# Reading a minibinder's interface with RuvC

The target is crossover junction endodeoxyribonuclease RuvC from Helicobacter pylori.

Target sequence: MRILGIDPGSRKCGYAIISHASNKLSLITAGFINITTTRLQEQILDLIEALDCLLDRYEVNEVAIEDIFFGYNPKSVIKLAQFRGALSLKILERIGNFSEYTPLQVKKALTGNGKAAKEQVAFMVKRLLNITSEIKPLDISDAIAVAITHAQRLKPR

Starting binder sequence: MRAWQRRERLRLEREAQRAGLEGDLDRAARAQERATRLAGWRRKVTIIIAEVDENGSVAKFTPVTRPPEDIKQ

A model of the two together, with the target as the first chain:
């Protein structure tokens, strides 16, 4: 079972693919999509092209996406929603499913504390997946955490 | 391309590989972007890919670069 975790962002979209087999979690690949253009139309095309590239390289069975946090800056929220909508459409076309998790759900799944600091989540990611490298930026750890959250919600058979 | 630009591009690409294998994908991406600009390409690195080995270390770092070849015919 391969799970793609996605942490959408306005400049970097973090991703991770983990393997979940025999109650063991393993990191297969991680990284980010770099959004460097400034026009929305170009940003969406770049984002979707990068996602296609990723899905062409790796087998993925299920997808987990972090939900948008509603803040006081509606322009930022609108852009993230547009990016998330484009990602969701591509995922549904290529994979056929996705699940959504709030930042609180992710923090709680990783640490037992929905108010955990970002660094505490990153620490637990490294321990759960036996990661020895100091992977930066932390956006990548956030994407891994989303994938782990989904893996923990899967029913054993 | 001038000789010093070629040498600096190669240095930056080696730095990107070194940083990527250490897990510092942000520094790796920045070094690769600088190398790309020296080559005259407008489009930056689109996606950074790190593959992890069985020991939990980054075993392979792949920056996917898309040069500006969007000219319609």
């Amino acid at each position: 079972m391969r799970i793609l975790g996605i942490d959408p962002g306005s400049r970097k979209c973090g991703y991770a693919i983990i393997s979940h087999a025999s109650n063991k979690l393993s990191l297969i690949t991680a990284g980010f999509i770099n959004i460097t253009t400034t026009r929305l139309q170009e940003q969406i095309l770049d984002l979707i092209e990068a996602l296609d590239c990723l899905l062409d390289r790796y087998e993925v069975n299920e997808v987990a996406i972090e939900d948008i946090f509603f803040g006081y800056n509606p322009k930022s929220v609108i852009k993230l929603a547009q990016f998330r909508g484009a990602l969701s459409l591509k995922i549904l076309e290529r994979i056929g499913n996705f699940s959504e998790y709030t930042p609180l759900q992710v923090k709680k799944a990783l640490t037992g504390n929905g108010k955990a600091a970002k660094e505490q989540v990153a620490f637990m990611v490294k321990r759960l997946l036996n990661i020895t490298s100091e992977i930066k930026p932390l956006d990548i750890s956030d994407a891994i955490a989303v994938a782990i959250t989904h893996a923990q919600r899967l029913k054993p058979r | 391309m001038r000789a010093w630009q070629r040498r600096e591009r190669l240095r930056l690409e080696r730095e990107a590989q070194r940083a990527g294998l250490e897990g510092d994908l942000d520094r790796a991406a920045r070094a690769q972007e600088r190398a790309t600009r020296l080559a005259g390409w407008r489009r930056k690195v689109t996606i950074i890919i790190a593959e992890v080995d069985e020991n939990g270390s980054v075993a392979k770092f792949t920056p996917v670069t898309r040069p500006p070849e969007d000219i319609k015919q």

Every structure and binding effect described here is computed, and none is measured.

## The binder's loops and strands

What happens when the binder takes p.Val58Ile, in the loop between its strands, and p.Pro68Phe, in its second strand? The pair comes out far ahead in the prediction and becomes the incumbent, the design that further edits build on and are compared with. Ile58 keeps a backbone hydrogen bond to target Ser133 and now also rests against it. Position 68 has no steady contact before or after, and neither edit can be credited alone.

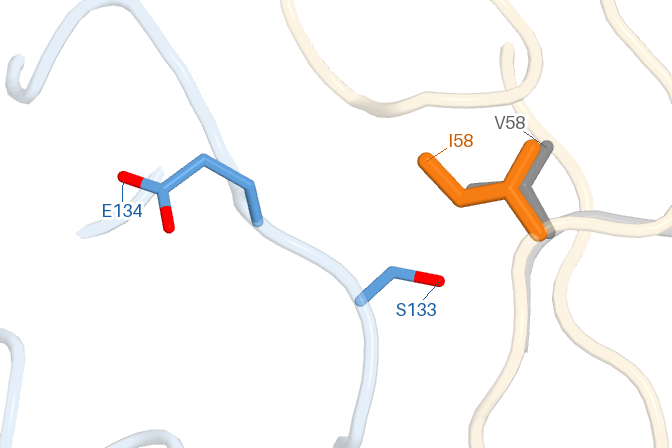
The p.Val58Ile edit, with the old side chain gray, the new one orange, and target Ser133 and Glu134 blue. These views use one predicted model apiece and draw its polar contacts as dashes; the text goes by what most predictions agree on, which may be fewer bonds.

How does p.Pro67Leu, in the second strand, fare? It is predicted to be deleterious and is dropped. Neither side chain steadily touches the target, and nearby binder residues even gain contacts, so the contacts do not explain this result.

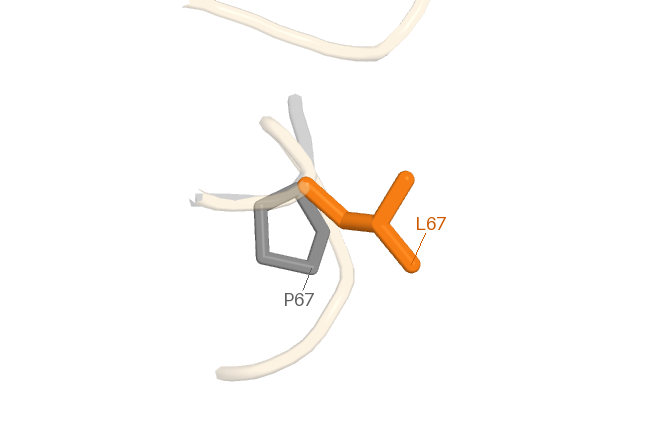
The p.Pro67Leu edit, with no target residue close enough to draw.

What of p.Gly23Leu, in the loop between the helices, with p.Thr46Ile in the first strand? The calculation disfavors them, and the incumbent stays. Both positions keep their backbone hydrogen bonds, while Leu23 reaches target Ser133 and Ile135, and Ile46 meets target Asp46, Glu49 and Ala50. However, binder Gly56 and Ser57 lose their hydrogen bonds to target Thr132, so the added bulk may displace their loop.

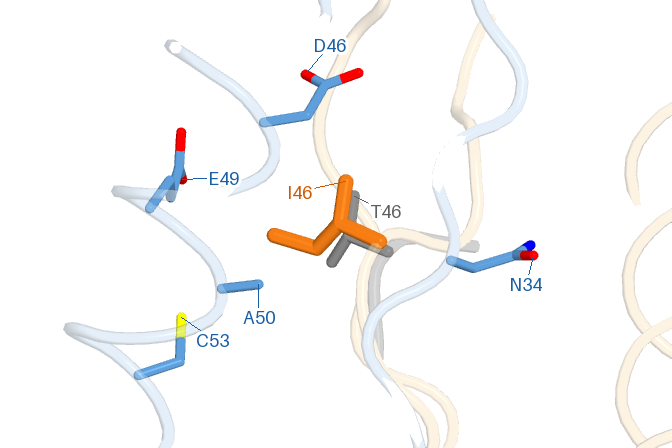
The p.Thr46Ile edit beside target Asn34, Asp46, Glu49, Ala50 and Cys53.

Where do p.Val52Phe and p.Arg66Ile, one in each strand, leave the design? They are predicted to be neutral and are not kept. Phe52 extends valine's contact with target Leu27 to Thr29 and Ile135, while Ile66 touches target Glu49 without arginine's salt bridge. The effects may be small, or may cancel.

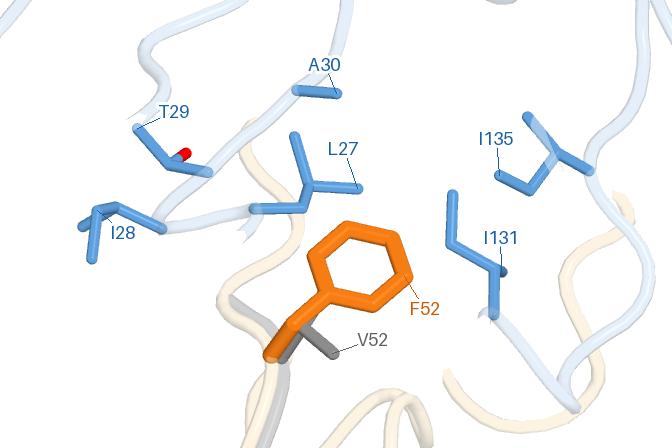
The p.Val52Phe edit near target Leu27, Thr29 and Ile135.

And if the strands take p.Ala50Trp and p.Phe68Gln? This variant is expected to be a far weaker binder. Trp50 retains alanine's backbone bonds and presses against target Leu27 and Ala30, but along the same strand binder Val45, Ile47 and Ile49 lose contacts. The large ring may unseat the strand, although position 68, without steady contact in either form, could also matter.

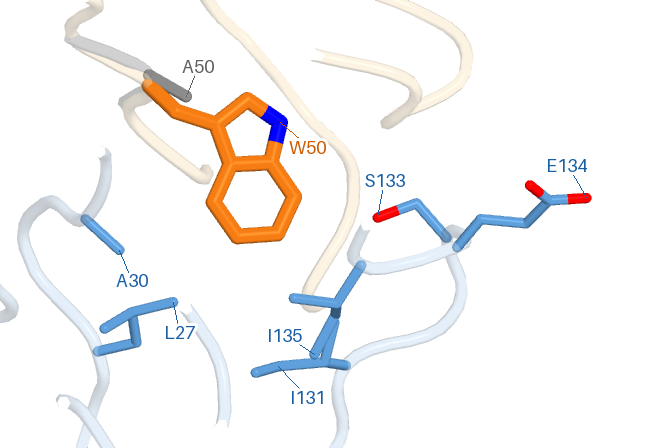
The p.Ala50Trp edit near target Leu27, Ala30, Ile131 and Ile135.

## The helices and the strands beside them

What follows from p.Leu21Arg in the first helix and p.Ile48Leu in the first strand? The prediction is about level, so the incumbent remains. Arg21 only grazes target Ser133, where leucine had no steady partner. Leu48 preserves both the backbone pairing and the hydrophobic contact with target Phe32, as suits so similar a side chain.

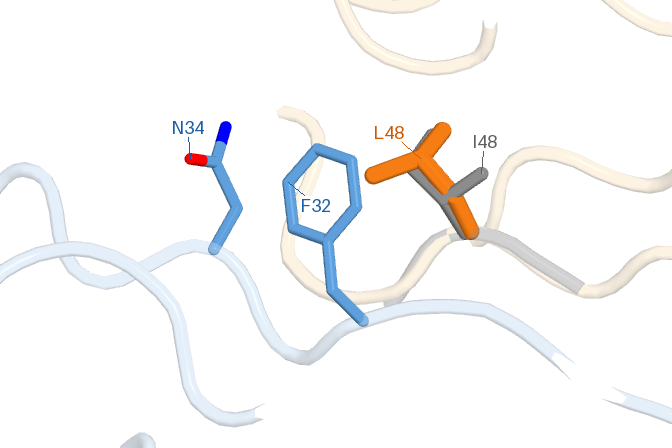
The p.Ile48Leu edit beside target Phe32 and Asn34.

How does the design respond to p.Leu25Asp in the second helix and p.Thr62Gln in the second strand? It comes out far behind in the prediction, and the binder can no longer be placed reliably. Leu25 lies against target Ile140 and bonds to the backbone of target Lys136, whereas Thr62 merely brushes target Arg57. A charge at the hydrophobic contact is the likelier cause, though this round does not isolate it.

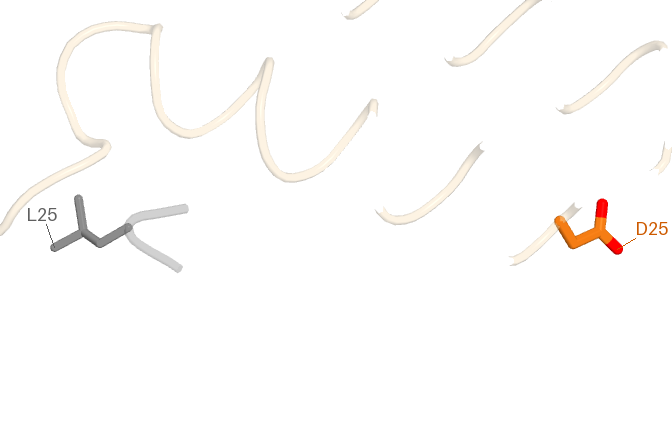
The p.Leu25Asp edit, with the old binder laid onto the new pose and no target residue close enough to draw.

What does p.Lys44Phe do in the first strand? It is predicted to be beneficial and joins the incumbent. Lysine's salt bridge with target Asp46 gives way to contact with target Thr36 and a backbone hydrogen bond to it. Binder Glu33 and Arg43 also gain contacts, while Val45 and Ile47 lose some. The ring seems to seat this end of the strand against the target's loop.

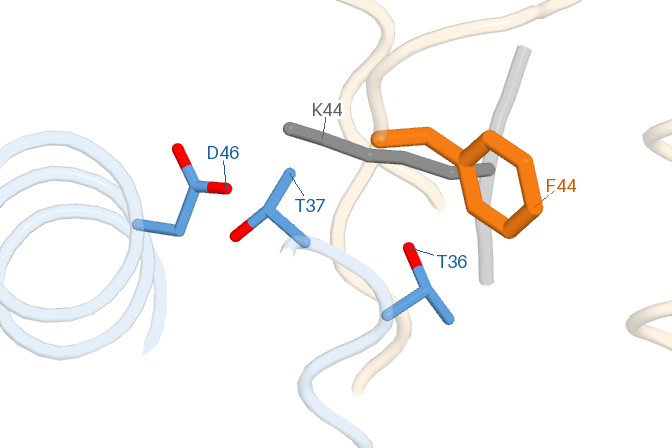
The p.Lys44Phe edit with target Thr36, Thr37 and Asp46.

How do p.Asp26Gln and p.Arg37Tyr, both in the second helix, compare? The calculation has no real preference, and neither is retained. Gln26 loses the salt bridge to target Lys12 but touches both it and target Pro137, while position 37 skims target Thr36 either way. That bridge appears dispensable here.

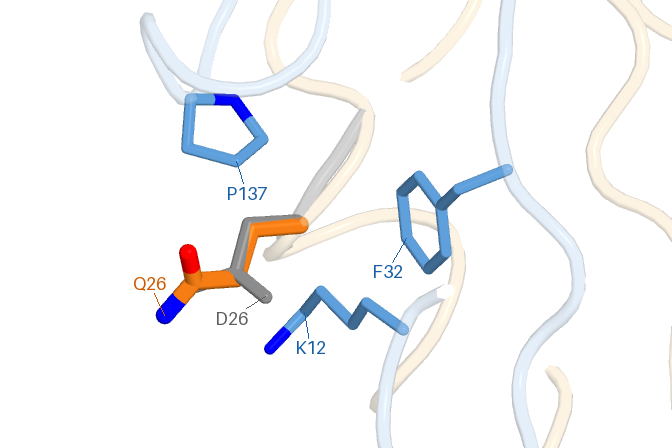
The p.Asp26Gln edit with target Lys12, Phe32 and Pro137.

## Along the first strand

What comes of p.Arg43Lys and p.Ile49Asp, both in this strand? The result is expected to be a weaker binder. Lys43 shifts a salt bridge from target Asp46 to Glu42. Where Ile49 leans on target Arg57 and Tyr58, Asp49 forms a salt bridge with the arginine and hydrogen bonds to target Tyr15, Thr29 and Tyr58. These bonds may not repay the cost of stripping water from a carboxylate.

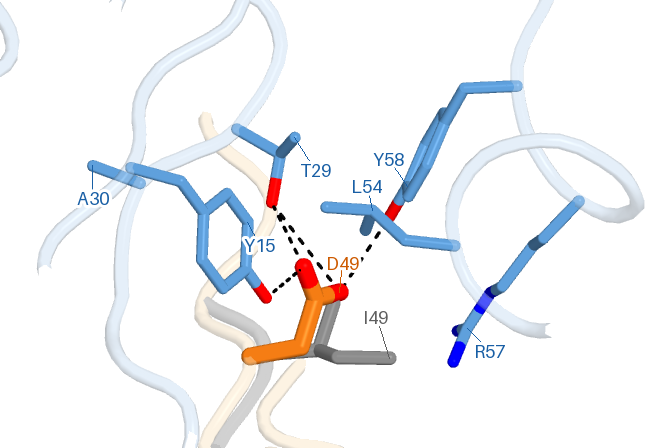
The p.Ile49Asp edit among target Tyr15, Thr29, Arg57 and Tyr58.

What about the neighboring edits p.Phe44Thr and p.Val45His? They are strongly disfavored by the calculation. Thr44 keeps the backbone bond to target Thr36 but loses phenylalanine's close fit against it. His45 gains a hydrogen bond to target Asp46 while giving up valine's contact with target Ala50. Together they suggest that this stretch suits nonpolar side chains.

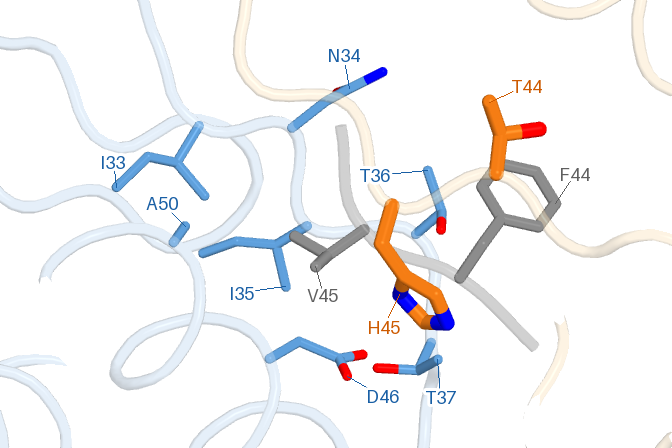
The p.Val45His and p.Phe44Thr edits near target Ile35, Thr36, Asp46 and Ala50.

Where does p.Ala50Leu land when joined by p.Phe68Arg in the second strand? It comes out slightly behind in the prediction. Leu50 keeps the backbone bonds and reaches target Ile135. Phe68 by now lies against target Asp46 and Glu49, and Arg68 adds salt bridges to both. Contacts lost by binder Glu33 and Arg43 may offset these gains.

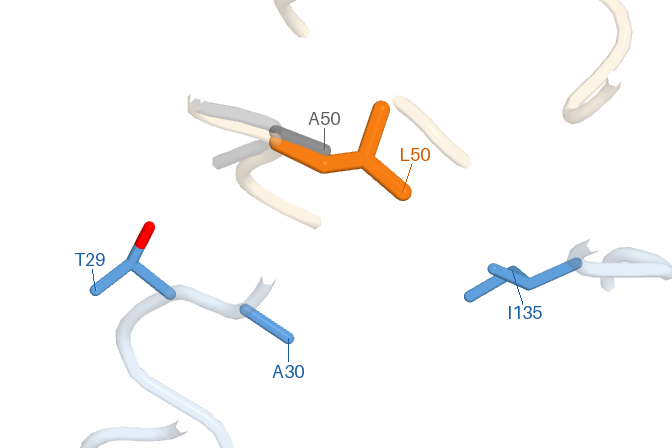
The p.Ala50Leu edit with target Thr29, Ala30 and Ile135.

And p.Ala50Ile, paired with p.Ala29Trp in the second helix? This round is predicted to be neutral, leaving the incumbent in place. Trp29 keeps alanine's contact with target Phe32 and spreads to Asn34 and Thr36, while Ile50 fits against target Ala30 and Ile135. Binder Val52, however, loses its backbone bond to target Ile28, so side-chain contact may come at the expense of strand pairing.

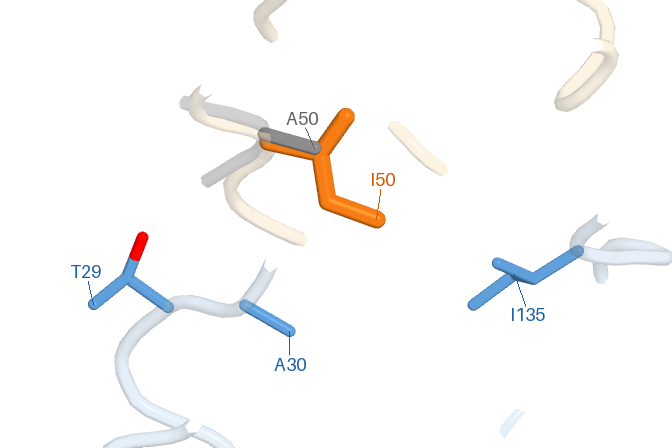
The p.Ala50Ile edit with target Thr29, Ala30 and Ile135.

What do p.Glu51Pro and p.Val52Phe do at the strand's end? They are predicted to be highly deleterious. Pro51 loses glutamate's hydrogen bond to target Tyr58 and scarcely meets the target, while distant binder Phe44 lets go of target Thr36. Phe52 makes the same contacts as in its earlier, neutral round, so suspicion falls on proline, whose constrained backbone often distorts a paired strand.

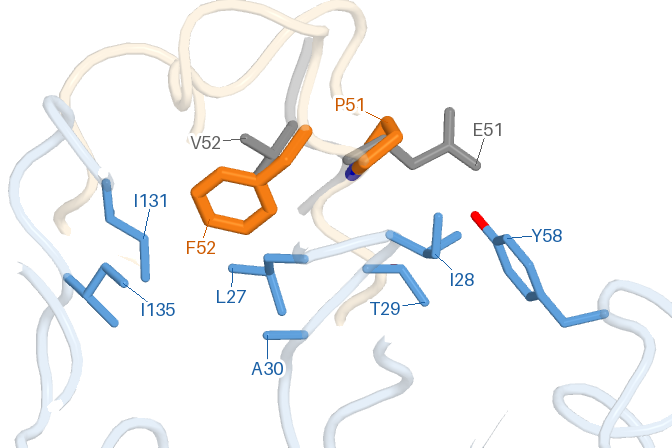
The p.Val52Phe and p.Glu51Pro edits near target Leu27, Ile28, Thr29, Tyr58 and Ile135.

## The flanks of the paired strand

How does p.Gly23Lys, alone in the loop between the helices, turn out? The calculation strongly disfavors it and finds no dependable placement for the binder. Gly23 bonds backbone to backbone with target Lys136. Since the Leu23 variant also falls behind, the loop may need glycine's small size or flexibility, and repulsion from the target's lysine could add to the penalty here.

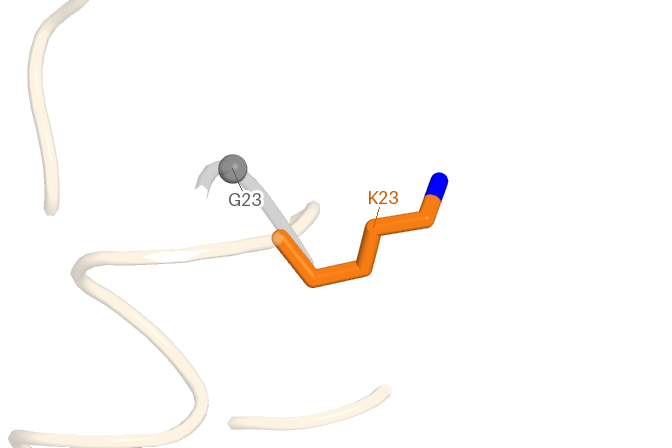
The p.Gly23Lys edit, with the old binder laid onto the new pose and no target residue near enough to show.

What is the effect of p.Ile47Val and p.Arg66Lys, one in each strand? Expected binding is about the same, and neither is adopted. Val47 still meets target Tyr15, Ala50 and Cys53, and Lys66 preserves the salt bridge to target Glu49. Similar chemistry apparently does the same job.

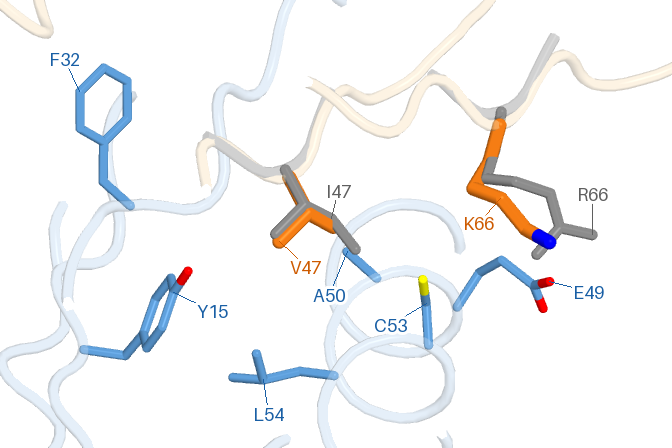
The p.Ile47Val and p.Arg66Lys edits near target Tyr15, Glu49, Ala50 and Cys53.

How do p.Arg66Ile and p.Asp70Pro fare in the second strand? They come out ahead in the prediction and enter the incumbent. Ile66 gives up the salt bridge but stays against target Glu49 and reaches target Cys53, a suitable nonpolar partner. Position 70 has no steady contact either way. Because p.Arg66Ile also appears in a neutral pair, the gain cannot be assigned to it alone.

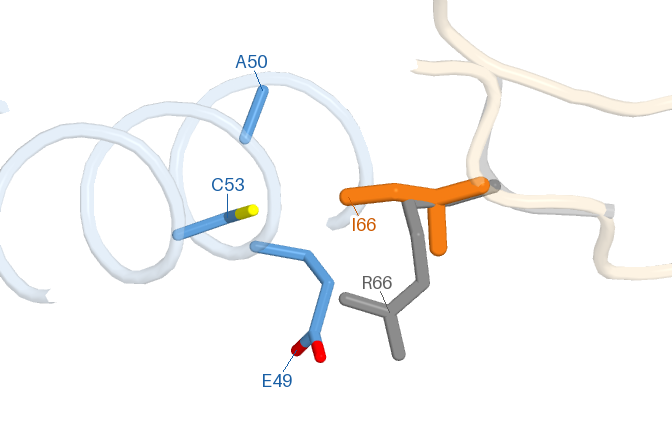
The p.Arg66Ile edit with target Glu49, Ala50 and Cys53.

## The interface as a whole

The best design carries p.Lys44Phe, p.Val58Ile, p.Arg66Ile, p.Pro68Phe and p.Asp70Pro, and is expected to be a far stronger binder than the start.

Its sequence: MRAWQRRERLRLEREAQRAGLEGDLDRAARAQERATRLAGWRRFVTIIIAEVDENGSIAKFTPVTIPFEPIKQ

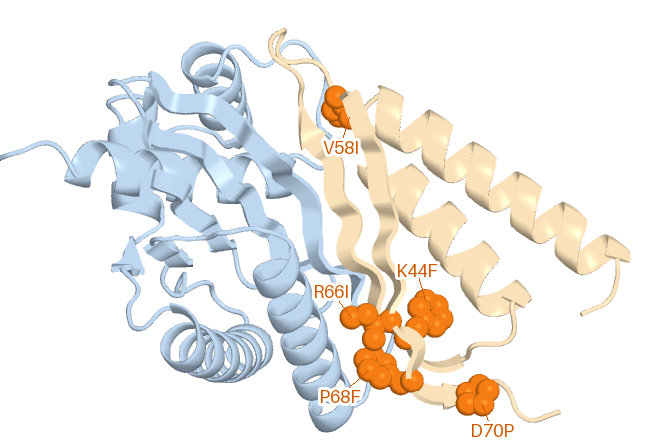
The whole final complex, with the target pale blue, the binder pale orange and side chains that differ from the start as orange spheres.

The predictions favor a binder strand whose backbone, at positions 46, 48 and 50, pairs with target Asn34, Phe32 and Ala30. Its side chains are best kept largely nonpolar: phenylalanine at 44 against target Thr36, valine at 45, aliphatic residues at 47 and 48, and isoleucine at 49 against target Arg57 and Tyr58. Alanine suffices at 50. On the flanks, they favor binder Gly23 and Leu25 by target Lys136 and Ile140 and, on the evidence of paired edits, Ile58 by target Ser133, with Ile66 and Phe68 along the target helix bearing Glu49.

The calculations argue against replacing binder Gly23 and, less directly, against aspartate at 25 or 49, polar replacements at 44 and 45 together, tryptophan at 50 and proline at 51. They also favor keeping binder Pro67, though it has no steady target contact. Extra salt bridges or bulk bring no dependable predicted gain when existing backbone bonds and nonpolar contacts are lost in exchange.